# Fitting an antibody to the FKBP-type domain of trigger factor

A tyrosine in a loop marked the binding site on the FKBP-type PPIase domain of trigger factor from *Prochlorococcus marinus*. Both chains of the starting antibody Fv touched it. The site also included a hydrophobic patch rich in phenylalanine and methionine, and an acidic stretch leading to a glutamine.

Target sequence: GDIAVVSFSGTYDDDGSAIEGGSSESMDVDLEDGQMIPGFVEGIIGMSLGSEKTVDCHFPDDYSKEDARGRKASFVINLKELKTRELP

Starting design: VH: EVQLVQSGAEVKKPGASVKVSCKASGYTFTKYRMHWVRQAPGQGLEWIGGINPENGDTFYRRKFQGRVTMTADTSTSTVYMELSSLRSEDTAVYYCARVLFWYREIIAYWGQGTLVTVSS VL: DVQVTQSPSSLSASVGDRVTITCRSSQSLQYMFGIQLLSWYLHKPGKAPQLLIYEASNRFSGVPDRFSGSGSGTDFTLTISSLQPEDFATYYCQQNRPRSLTFGQGTKVEIK

In silico complex, binder last:
Amino acid sequence: GDIAVVSFSGTYDDDGSAIEGGSSESMDVDLEDGQMIPGFVEGIIGMSLGSEKTVDCHFPDDYSKEDARGRKASFVINLKELKTRELP
Amino acid sequence: EVQLVQSGAEVKKPGASVKVSCKASGYTFTKYRMHWVRQAPGQGLEWIGGINPENGDTFYRRKFQGRVTMTADTSTSTVYMELSSLRSEDTAVYYCARVLFWYREIIAYWGQGTLVTVSS
Amino acid sequence: DVQVTQSPSSLSASVGDRVTITCRSSQSLQYMFGIQLLSWYLHKPGKAPQLLIYEASNRFSGVPDRFSGSGSGTDFTLTISSLQPEDFATYYCQQNRPRSLTFGQGTKVEIK
Repeated sequence: GDIAVVSFSGTYDDDGSAIEGGSSESMDVDLEDGQMIPGFVEGIIGMSLGSEKTVDCHFPDDYSKEDARGRKASFVINLKELKTRELP
Repeated sequence: EVQLVQSGAEVKKPGASVKVSCKASGYTFTKYRMHWVRQAPGQGLEWIGGINPENGDTFYRRKFQGRVTMTADTSTSTVYMELSSLRSEDTAVYYCARVLFWYREIIAYWGQGTLVTVSS
Repeated sequence: DVQVTQSPSSLSASVGDRVTITCRSSQSLQYMFGIQLLSWYLHKPGKAPQLLIYEASNRFSGVPDRFSGSGSGTDFTLTISSLQPEDFATYYCQQNRPRSLTFGQGTKVEIK
């Protein structure tokens, strides 16, 4: 039920090109989020605070962004903070 | 063809509970999350919560936390919403609704609605 | 909860008019890959709501071309380019961040 604050940058595996809109200096990610692409949240689970990890992801074949459909991607993710969904 | 068929209208007294069913057909039931939305007379649409039928994971709007329970029965492809401690302001048409894409909470396919009337 | 506020609350317009409805969010609705987590719905009495626009600007299947959506971040607009008699309805914006969805208060469009 936690929220991870991450930075990330992504590239497509097939040609090494940067993913449009696929980077951020800071983003809140709900760890129960079914709206992230396969692999992204799974890769964050178990990361240590302040660590960096390259995470393998796969865009669904019916993804709403045509340029990304069905492509494999690699995201370099840095875990900056962990927050609870319900703050005191 | 996605079809969501809800149970019939209910009349309840304050303090009672109501359980509305939503039977799904025309798609793989466990692949897509289901949401519940209501509209009270003269009011706007109000999101209540949702459920992932694959694993039973639920997420509720804060104001309903503690009064609402959503469940799914994969053997009958049916989602249920139970609302307890009913008040007159809970009088509304209740809709079940399925997401467009499994990876996004875009509500696209709606049941016909179930009128729940709470009156003394 | 992220709040979304529509303007106006109601309006009267004639067939053929251009109608614009705005939706303002208390927080940015921009998500990964530039996706905007904002949808628009049409609701008529006695019928289930109907999805019009998703991800701020994508028309849902079967929605006429006169409906269009735009905007990003916190400010979004639904436009009906030439109002038709069947467009009498209440229109809702909705933010759909994961696990927490919120509808705007609605905009009633009356045709006269």

All structures and binding outcomes described here were computed rather than measured. Antibody residues carry H: for the heavy chain or L: for the light chain, and target residues have no prefix. Numbering runs sequentially along each chain.

At the start, CDR-L1 laid L:Y31, L:M32 and L:F33 on the hydrophobic patch, while CDR-H3 met the tyrosine, Y63, and the glutamine, Q35. CDR-L3 lay beside D33 in the acidic stretch. A script chose the swaps, applying each trial to the running best.

## Trial 1: L:L37N

L:L37, a CDR-L1 leucine without a persistent target contact, became asparagine. Predicted binding was about the same, and the starting design remained the running best. The new amide only grazed Q35, so the position was probably too peripheral for this change in polarity to matter.

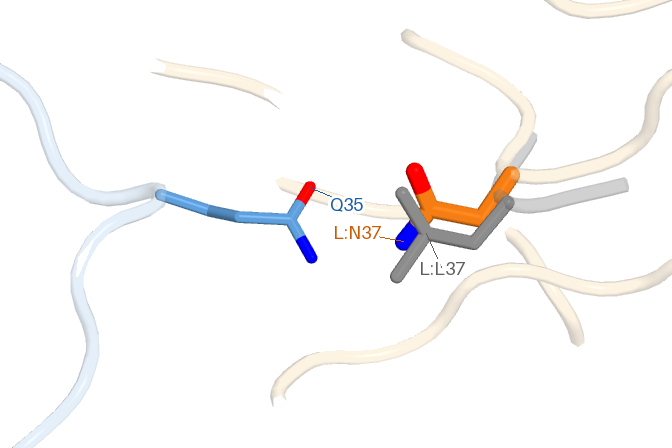
L:L37N near Q35, with the old side chain in gray, the new one in orange and the target in blue. Only one of the repeated predictions is pictured each time, with dashes for its possible hydrogen bonds; a bond that most other predictions lack is treated as absent in the text.

## Trial 2: H:R104S/L:N96S

Serine replaced both H:R104 in CDR-H3, which had hydrogen-bonded to Y63 and the Q35 backbone, and L:N96 in CDR-L3, which had brushed Q35. The pair was predicted to bind better and was carried forward.

Both serines made only faint contact with Q35, and L:P98 stopped packing against it. These contacts did not explain the gain. Smaller side chains may have relieved crowding, but neither swap was tested alone.

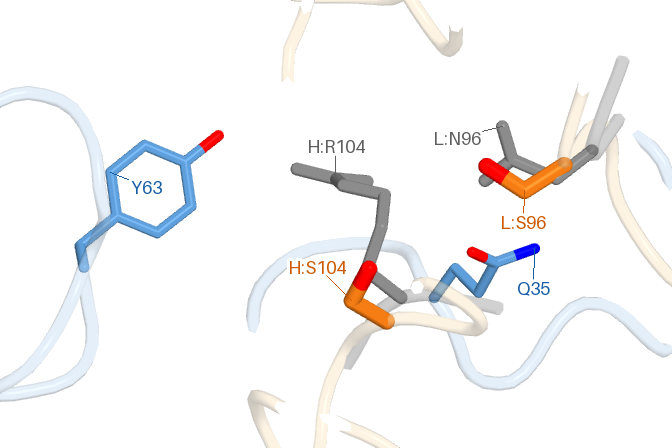
H:R104S/L:N96S beside Q35 and Y63.

## Trial 3: L:F33E/L:I35N

Polar residues replaced two hydrophobic ones in CDR-L1. L:F33 had nestled among I19, G22, I37, F59 and F75, its backbone bonded to that of G21, while L:I35 had rested on Y63 and K65. Predicted affinity decreased, and both swaps were dropped.

The glutamate touched F59 and hydrogen-bonded to Y63 but lost the other hydrophobic partners, and the asparagine kept only K65. Drawing a charge out of water onto a nonpolar surface was a likely cost.

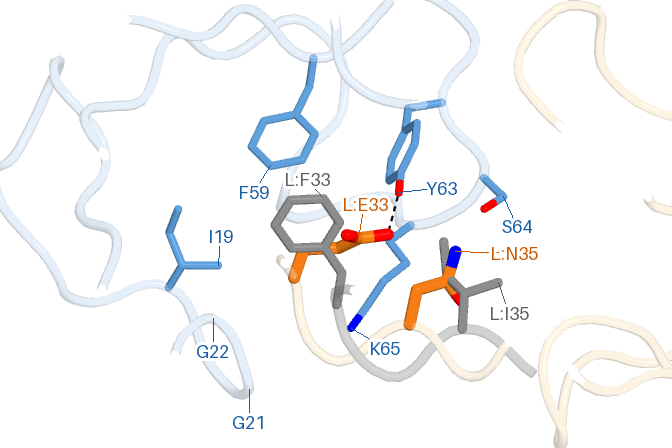
L:F33E/L:I35N with I19, G21, F59, Y63 and K65.

## Trial 4: H:E105N

H:E105 in CDR-H3, which had packed against Q35 and bonded to it through its own backbone, became asparagine. This single swap gave a predicted gain and joined the running best.

The asparagine preserved both interactions and added a hydrogen bond to D33, against which L:R99 now packed. A neutral amide can donate a hydrogen bond to a carboxylate that would repel glutamate, which plausibly accounted for the improvement.

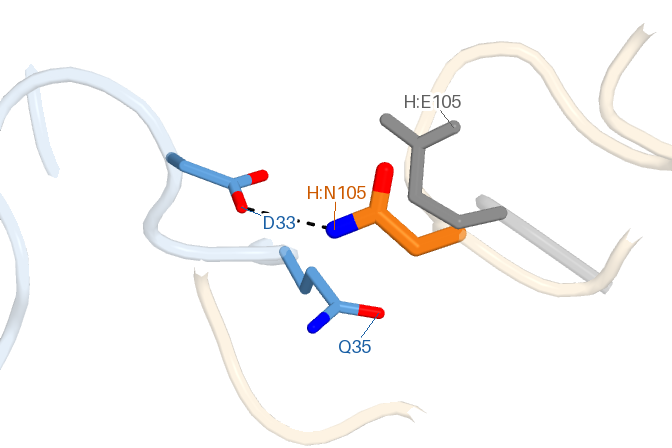
H:E105N next to D33 and Q35.

## Trial 5: H:Y103H/L:R99M

Histidine replaced H:Y103, which had lain against P60 and Y63 and bonded to the S64 backbone. Methionine replaced L:R99 in CDR-L3, which had formed salt bridges with D30 and E32 while close to the like-charged R85. Predicted affinity hardly moved, so neither swap was kept.

The histidine still engaged Y63 and S64, but the salt bridges vanished. Relief from R85 and new contacts elsewhere, including a bond from H:Y32 to D62, may have compensated.

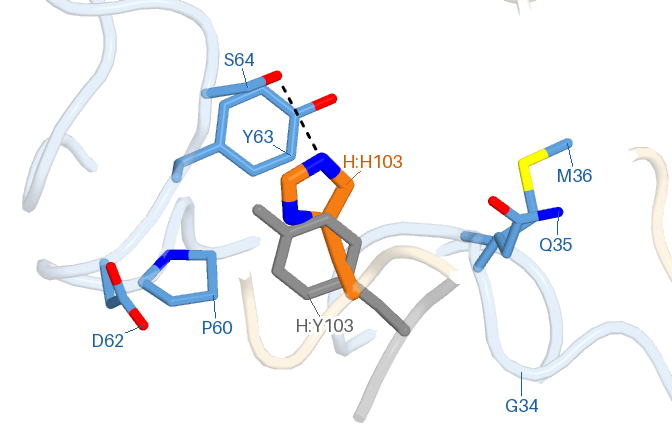
H:Y103H with P60, D62, Y63 and S64.

## Trial 6: H:F59R/L:I35Y

H:F59 in CDR-H2, only just reaching D33, became arginine, and L:I35, resting on Y63 and K65, became tyrosine. Predicted binding was weaker, and the running best stood.

Although the arginine made a salt bridge with E32, the tyrosine lost K65 and L:Y31 lost M27. An exposed salt bridge competes with water and may have been too little to repay the lost packing.

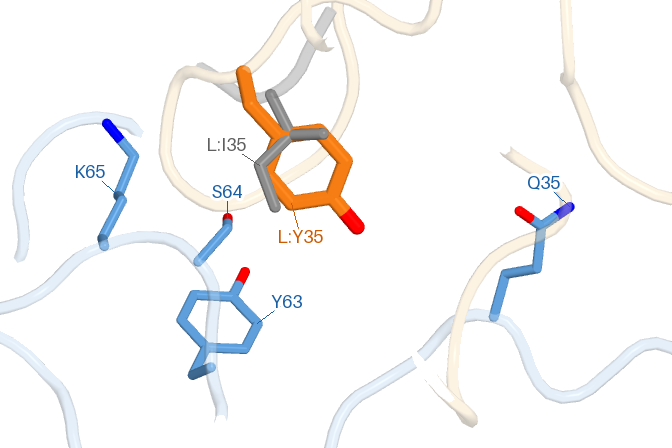
L:I35Y beside Y63, S64 and K65.

## Trial 7: L:G34N/L:P98K

Asparagine replaced L:G34, at the edge of contact with G21, and lysine replaced L:P98, which had packed against D33. The variant was expected to be a stronger binder and became the running best.

The new residues merely brushed G21 and D28, respectively. However, neighboring L:R97 gained hydrogen bonds to the D28 backbone and, through its own backbone, to Q35. Removing proline may have let CDR-L3 settle differently, though the contributions of the two swaps could not be separated.

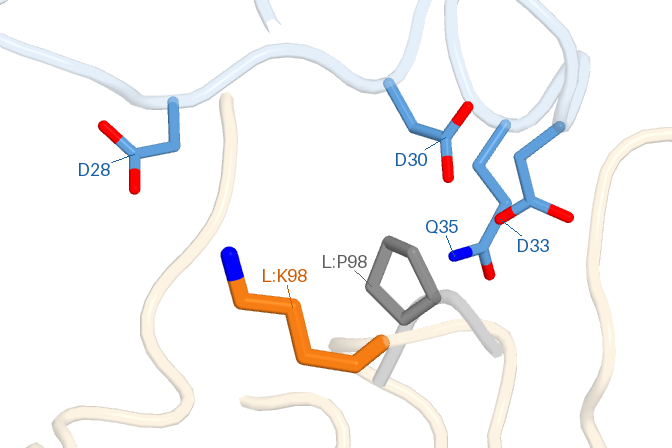
L:P98K with D28, D30, D33 and Q35.

## Trial 8: H:F101H

H:F101, a CDR-H3 ring lying against S64, was exchanged for histidine. Predicted binding was essentially unchanged, and the swap was set aside. The histidine only skimmed D62, while packing elsewhere shifted: H:Y103 gained M36 as L:M32 lost it. These small exchanges apparently balanced.

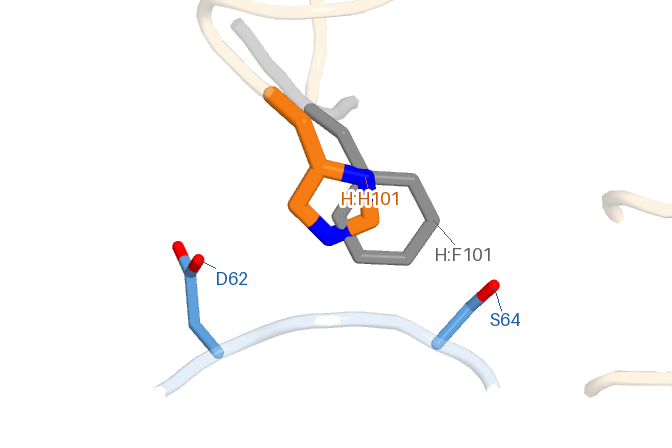
H:F101H near D62 and S64.

## Trial 9: H:Y103K/L:F33M

Lysine replaced H:Y103, the partner of P60, Y63 and S64. Methionine replaced L:F33, then packed among I19, G22, F59, Y63 and F75. The pair was predicted to bind about as well as the running best and was not adopted.

The lysine turned toward G34 and formed a salt bridge with E42. The methionine retained I19, F59, Y63 and the backbone bond to G21, suggesting that a flexible nonpolar chain could do much of the ring's work.

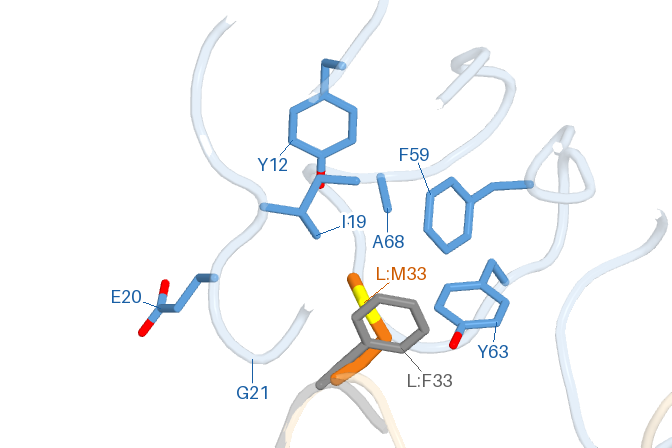
L:F33M among I19, G21, F59 and Y63.

## Trial 10: L:Y31G

A swap to glycine removed the side chain of L:Y31, which had covered M27, Q35 and M36. There was no clear predicted gain or loss, and tyrosine stayed.

Only a faint contact with M27 survived, so the contacts did not explain this tolerance. Evidently a side chain could look well packed while adding little to predicted affinity.

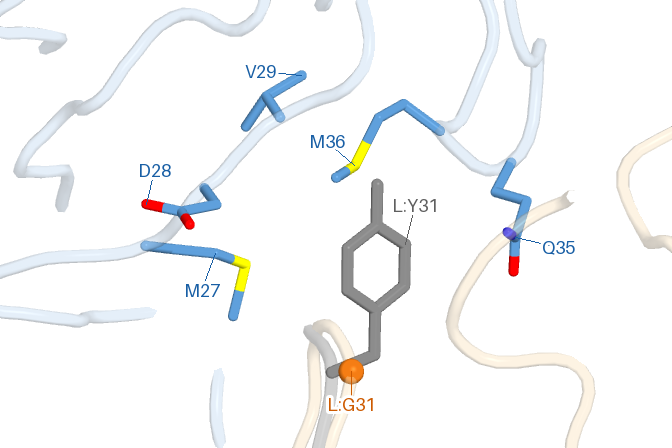
L:Y31G with M27, Q35 and M36.

## Trial 11: H:N105Q/L:N34Q

Two asparagines were lengthened to glutamine. H:N105 by then held Q35 through a backbone hydrogen bond alone, and L:N34 lightly touched G21. Predicted affinity stayed level, leaving the running best unchanged.

H:Q105 added a bond to the D33 backbone and packing against Q35, while L:Q34 settled on G21. Meanwhile, L:R97 lost its backbone bond to Q35, which may have offset these additions.

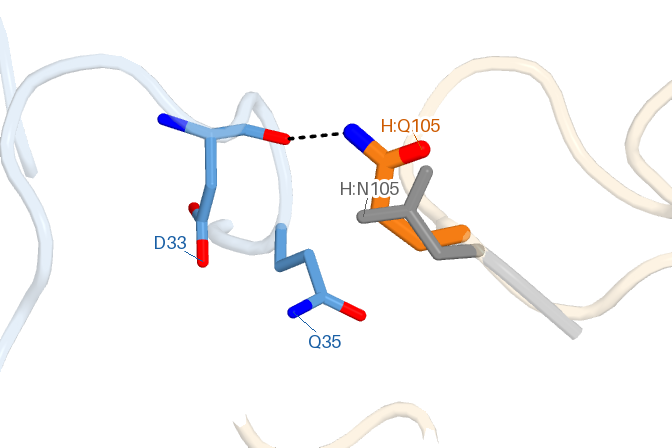
H:N105Q beside D33 and Q35.

## Trial 12: H:N105Y/L:R99H

Tyrosine replaced H:N105, whose backbone bonded to Q35, and histidine replaced L:R99, which touched D33 and paired with D30 and E32. The result was a predicted loss, and both swaps were discarded.

The tyrosine held Q35 and bonded to the G34 backbone, but the histidine found no lasting partner. Shorter than arginine and mostly uncharged, it probably suited the acidic stretch less well, although the tyrosine's bulk could also have contributed.

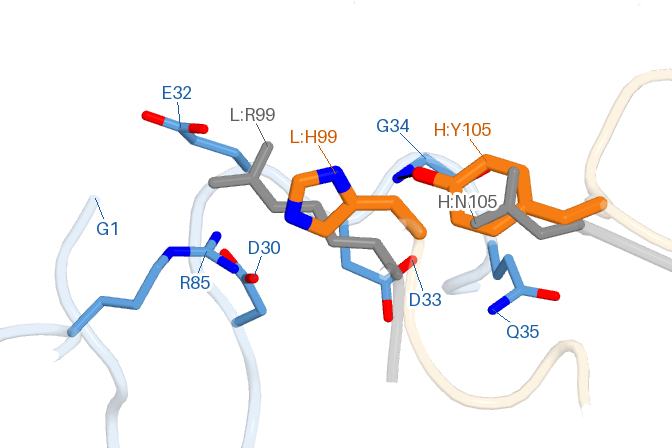
H:N105Y/L:R99H with D30, E32, D33, G34 and Q35.

## Trial 13: H:Y103M/L:R99S

H:Y103, in contact with P60, Y63 and S64, became methionine, while L:R99, bridging D30 and E32, became serine. This design was predicted to bind worse and was not kept.

The methionine only skirted G34, Q35 and M36, and the serine retained just D33. CDR-L1 also lost some hydrophobic packing. Trial 5 had tolerated losing the salt bridges while histidine still held Y63, so weakening both regions together may have made the difference.

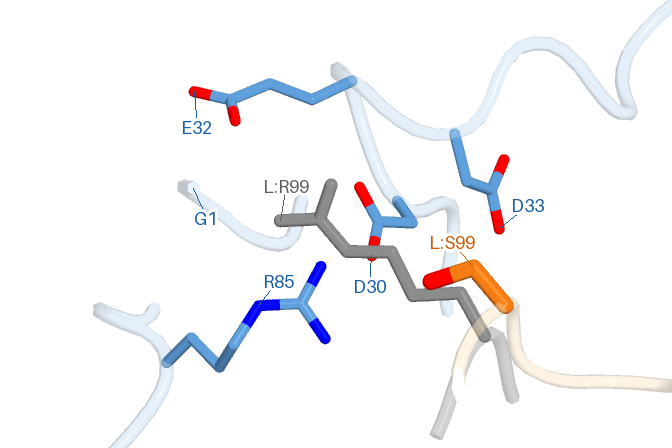
L:R99S near D30, E32, D33 and R85.

## Trial 14: L:F33W

Tryptophan enlarged the ring at L:F33, which had fitted among I19, G22, F59, Y63 and F75. Predicted affinity decreased, so phenylalanine remained.

The indole kept the aromatic partners and the G21 backbone bond, and it reached I37. It lost I19 and G22, however, and L:M32 lost F75. The larger ring seemed to fit only by disturbing the packing around it.

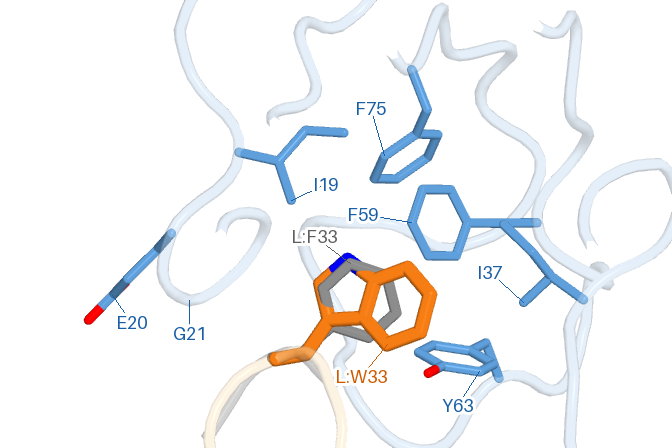
L:F33W among I19, I37, F59, Y63 and F75.

## Trial 15: H:S104V/L:N34G

Valine replaced H:S104, and L:N34 reverted to glycine. The old residues had made only glancing contact with Q35 and G21, respectively. The variant was expected to be a weaker binder and was dropped.

Direct contacts stayed faint. Elsewhere, L:R97 lost its bond to Q35 and L:R99 its salt bridge with D30, although H:R33 gained one with D33. The effect was probably indirect, perhaps through loop shape, and could have come from either swap.

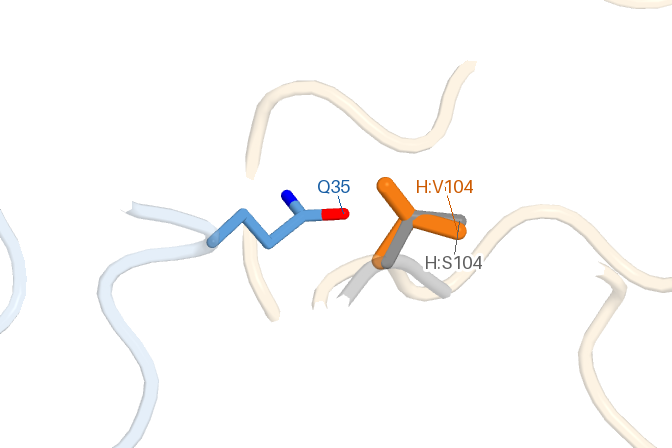
H:S104V next to Q35.

## Trial 16: L:M32D/L:N34S

Aspartate replaced L:M32, which had been tucked against F8, M36, F40 and F75, and serine replaced L:N34 on the fringe of G21. Predicted binding was far weaker, and the pair was rejected.

No reliable bound arrangement emerged, so new contacts could not be assigned. The likeliest cause was a short, charged side chain facing a hydrophobic patch, though the serine's part was not isolated.

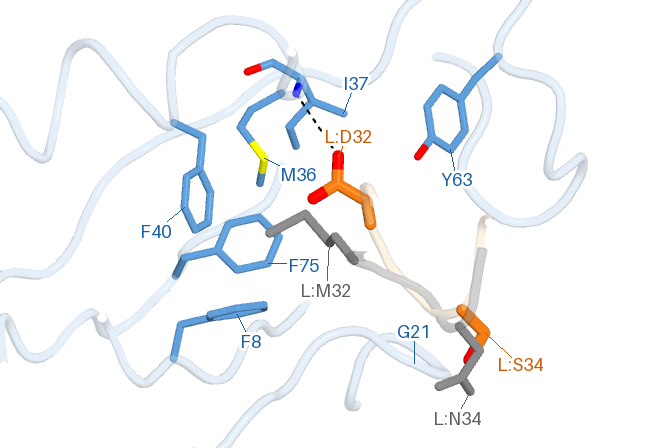
L:M32D/L:N34S with F8, G21, M36, F40 and F75.

## Trial 17: H:R33N/L:M32Y

H:R33 in CDR-H1, scarcely touching D33, became asparagine. L:M32, seated against F8, M36, F40 and F75, became tyrosine. A predicted loss followed, and neither swap was retained.

The asparagine had no stable contact. The tyrosine packed against F8, M27 and M36 and bonded to Y63, but missed F40 and F75. L:R99 also traded its salt bridges for one with D33. A rigid ring may have followed the patch's contours less well than methionine.

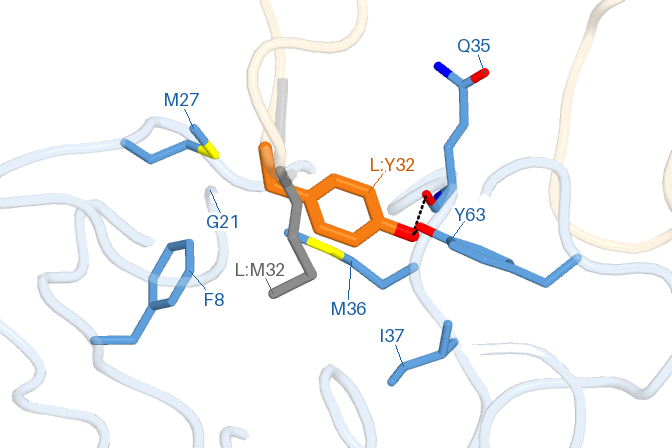
L:M32Y with F8, M27, M36 and Y63.

## Trial 18: H:N105Q/L:R97K

Glutamine replaced H:N105, and lysine replaced L:R97 in CDR-L3. Both old residues had bonded to Q35 through their backbones, and the arginine had also reached the D28 backbone. Predicted affinity increased, and both swaps were kept.

As in trial 11, the glutamine bonded to the D33 backbone and packed against Q35. This time the light chain's bond to Q35 survived at L:K97, although the D28 contact was lost. Holding Q35 from both chains may have helped, but neither swap could be credited alone.

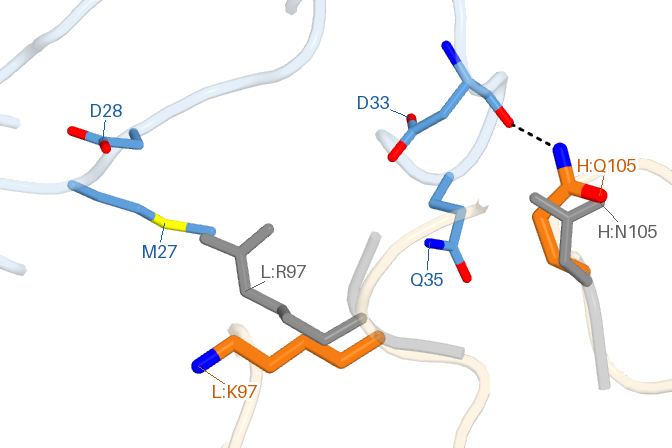
H:N105Q/L:R97K with M27, D28, D33 and Q35.

## The final design

Trial 18 produced the overall best, carrying H:R104S/H:E105Q/L:G34N/L:N96S/L:R97K/L:P98K. It was predicted to bind far better than the starting design, with moderate confidence in the modelled interface.

Final design: VH: EVQLVQSGAEVKKPGASVKVSCKASGYTFTKYRMHWVRQAPGQGLEWIGGINPENGDTFYRRKFQGRVTMTADTSTSTVYMELSSLRSEDTAVYYCARVLFWYSQIIAYWGQGTLVTVSS VL: DVQVTQSPSSLSASVGDRVTITCRSSQSLQYMFNIQLLSWYLHKPGKAPQLLIYEASNRFSGVPDRFSGSGSGTDFTLTISSLQPEDFATYYCQQSKKRSLTFGQGTKVEIK

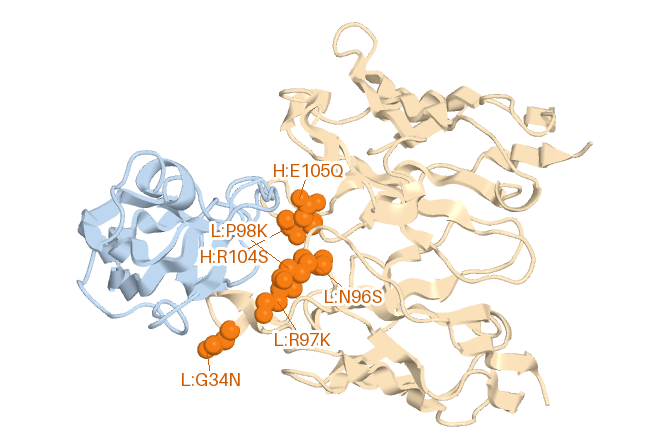
The final complex, with the target in pale blue, the binder in pale orange and side chains that differ from the start as orange spheres.

## What this target wanted from a binder

The predictions favored nonpolar side chains of moderate size on the hydrophobic patch: L:M32 against F8, M36 and F40, and L:F33 against I19, F59 and F75. Methionine could stand in for L:F33 in one pairing, whereas tryptophan alone lowered predicted affinity. Designs with an acid at either position fared worse, most sharply the one containing L:M32D. The neighboring L:Y31 ring was dispensable.

Around P60 and Y63, the interface rested on H:W102, H:Y103 and L:I35, although H:W102 was never varied and H:Y103 tolerated histidine or lysine in combinations. Near D33 and Q35, the predictions favored a neutral amide over the original H:E105, with backbone hydrogen bonds to Q35 from both chains. L:R99 supplied a positive partner for D30 and E32, and no design replacing it improved.

Serines at H:104 and L:96, asparagine at L:34 and lysines at L:97 and L:98 were favored only as members of pairs. The clearest things to avoid were negative charge facing the hydrophobic patch or D33, and larger rings in place of L:M32 or L:F33.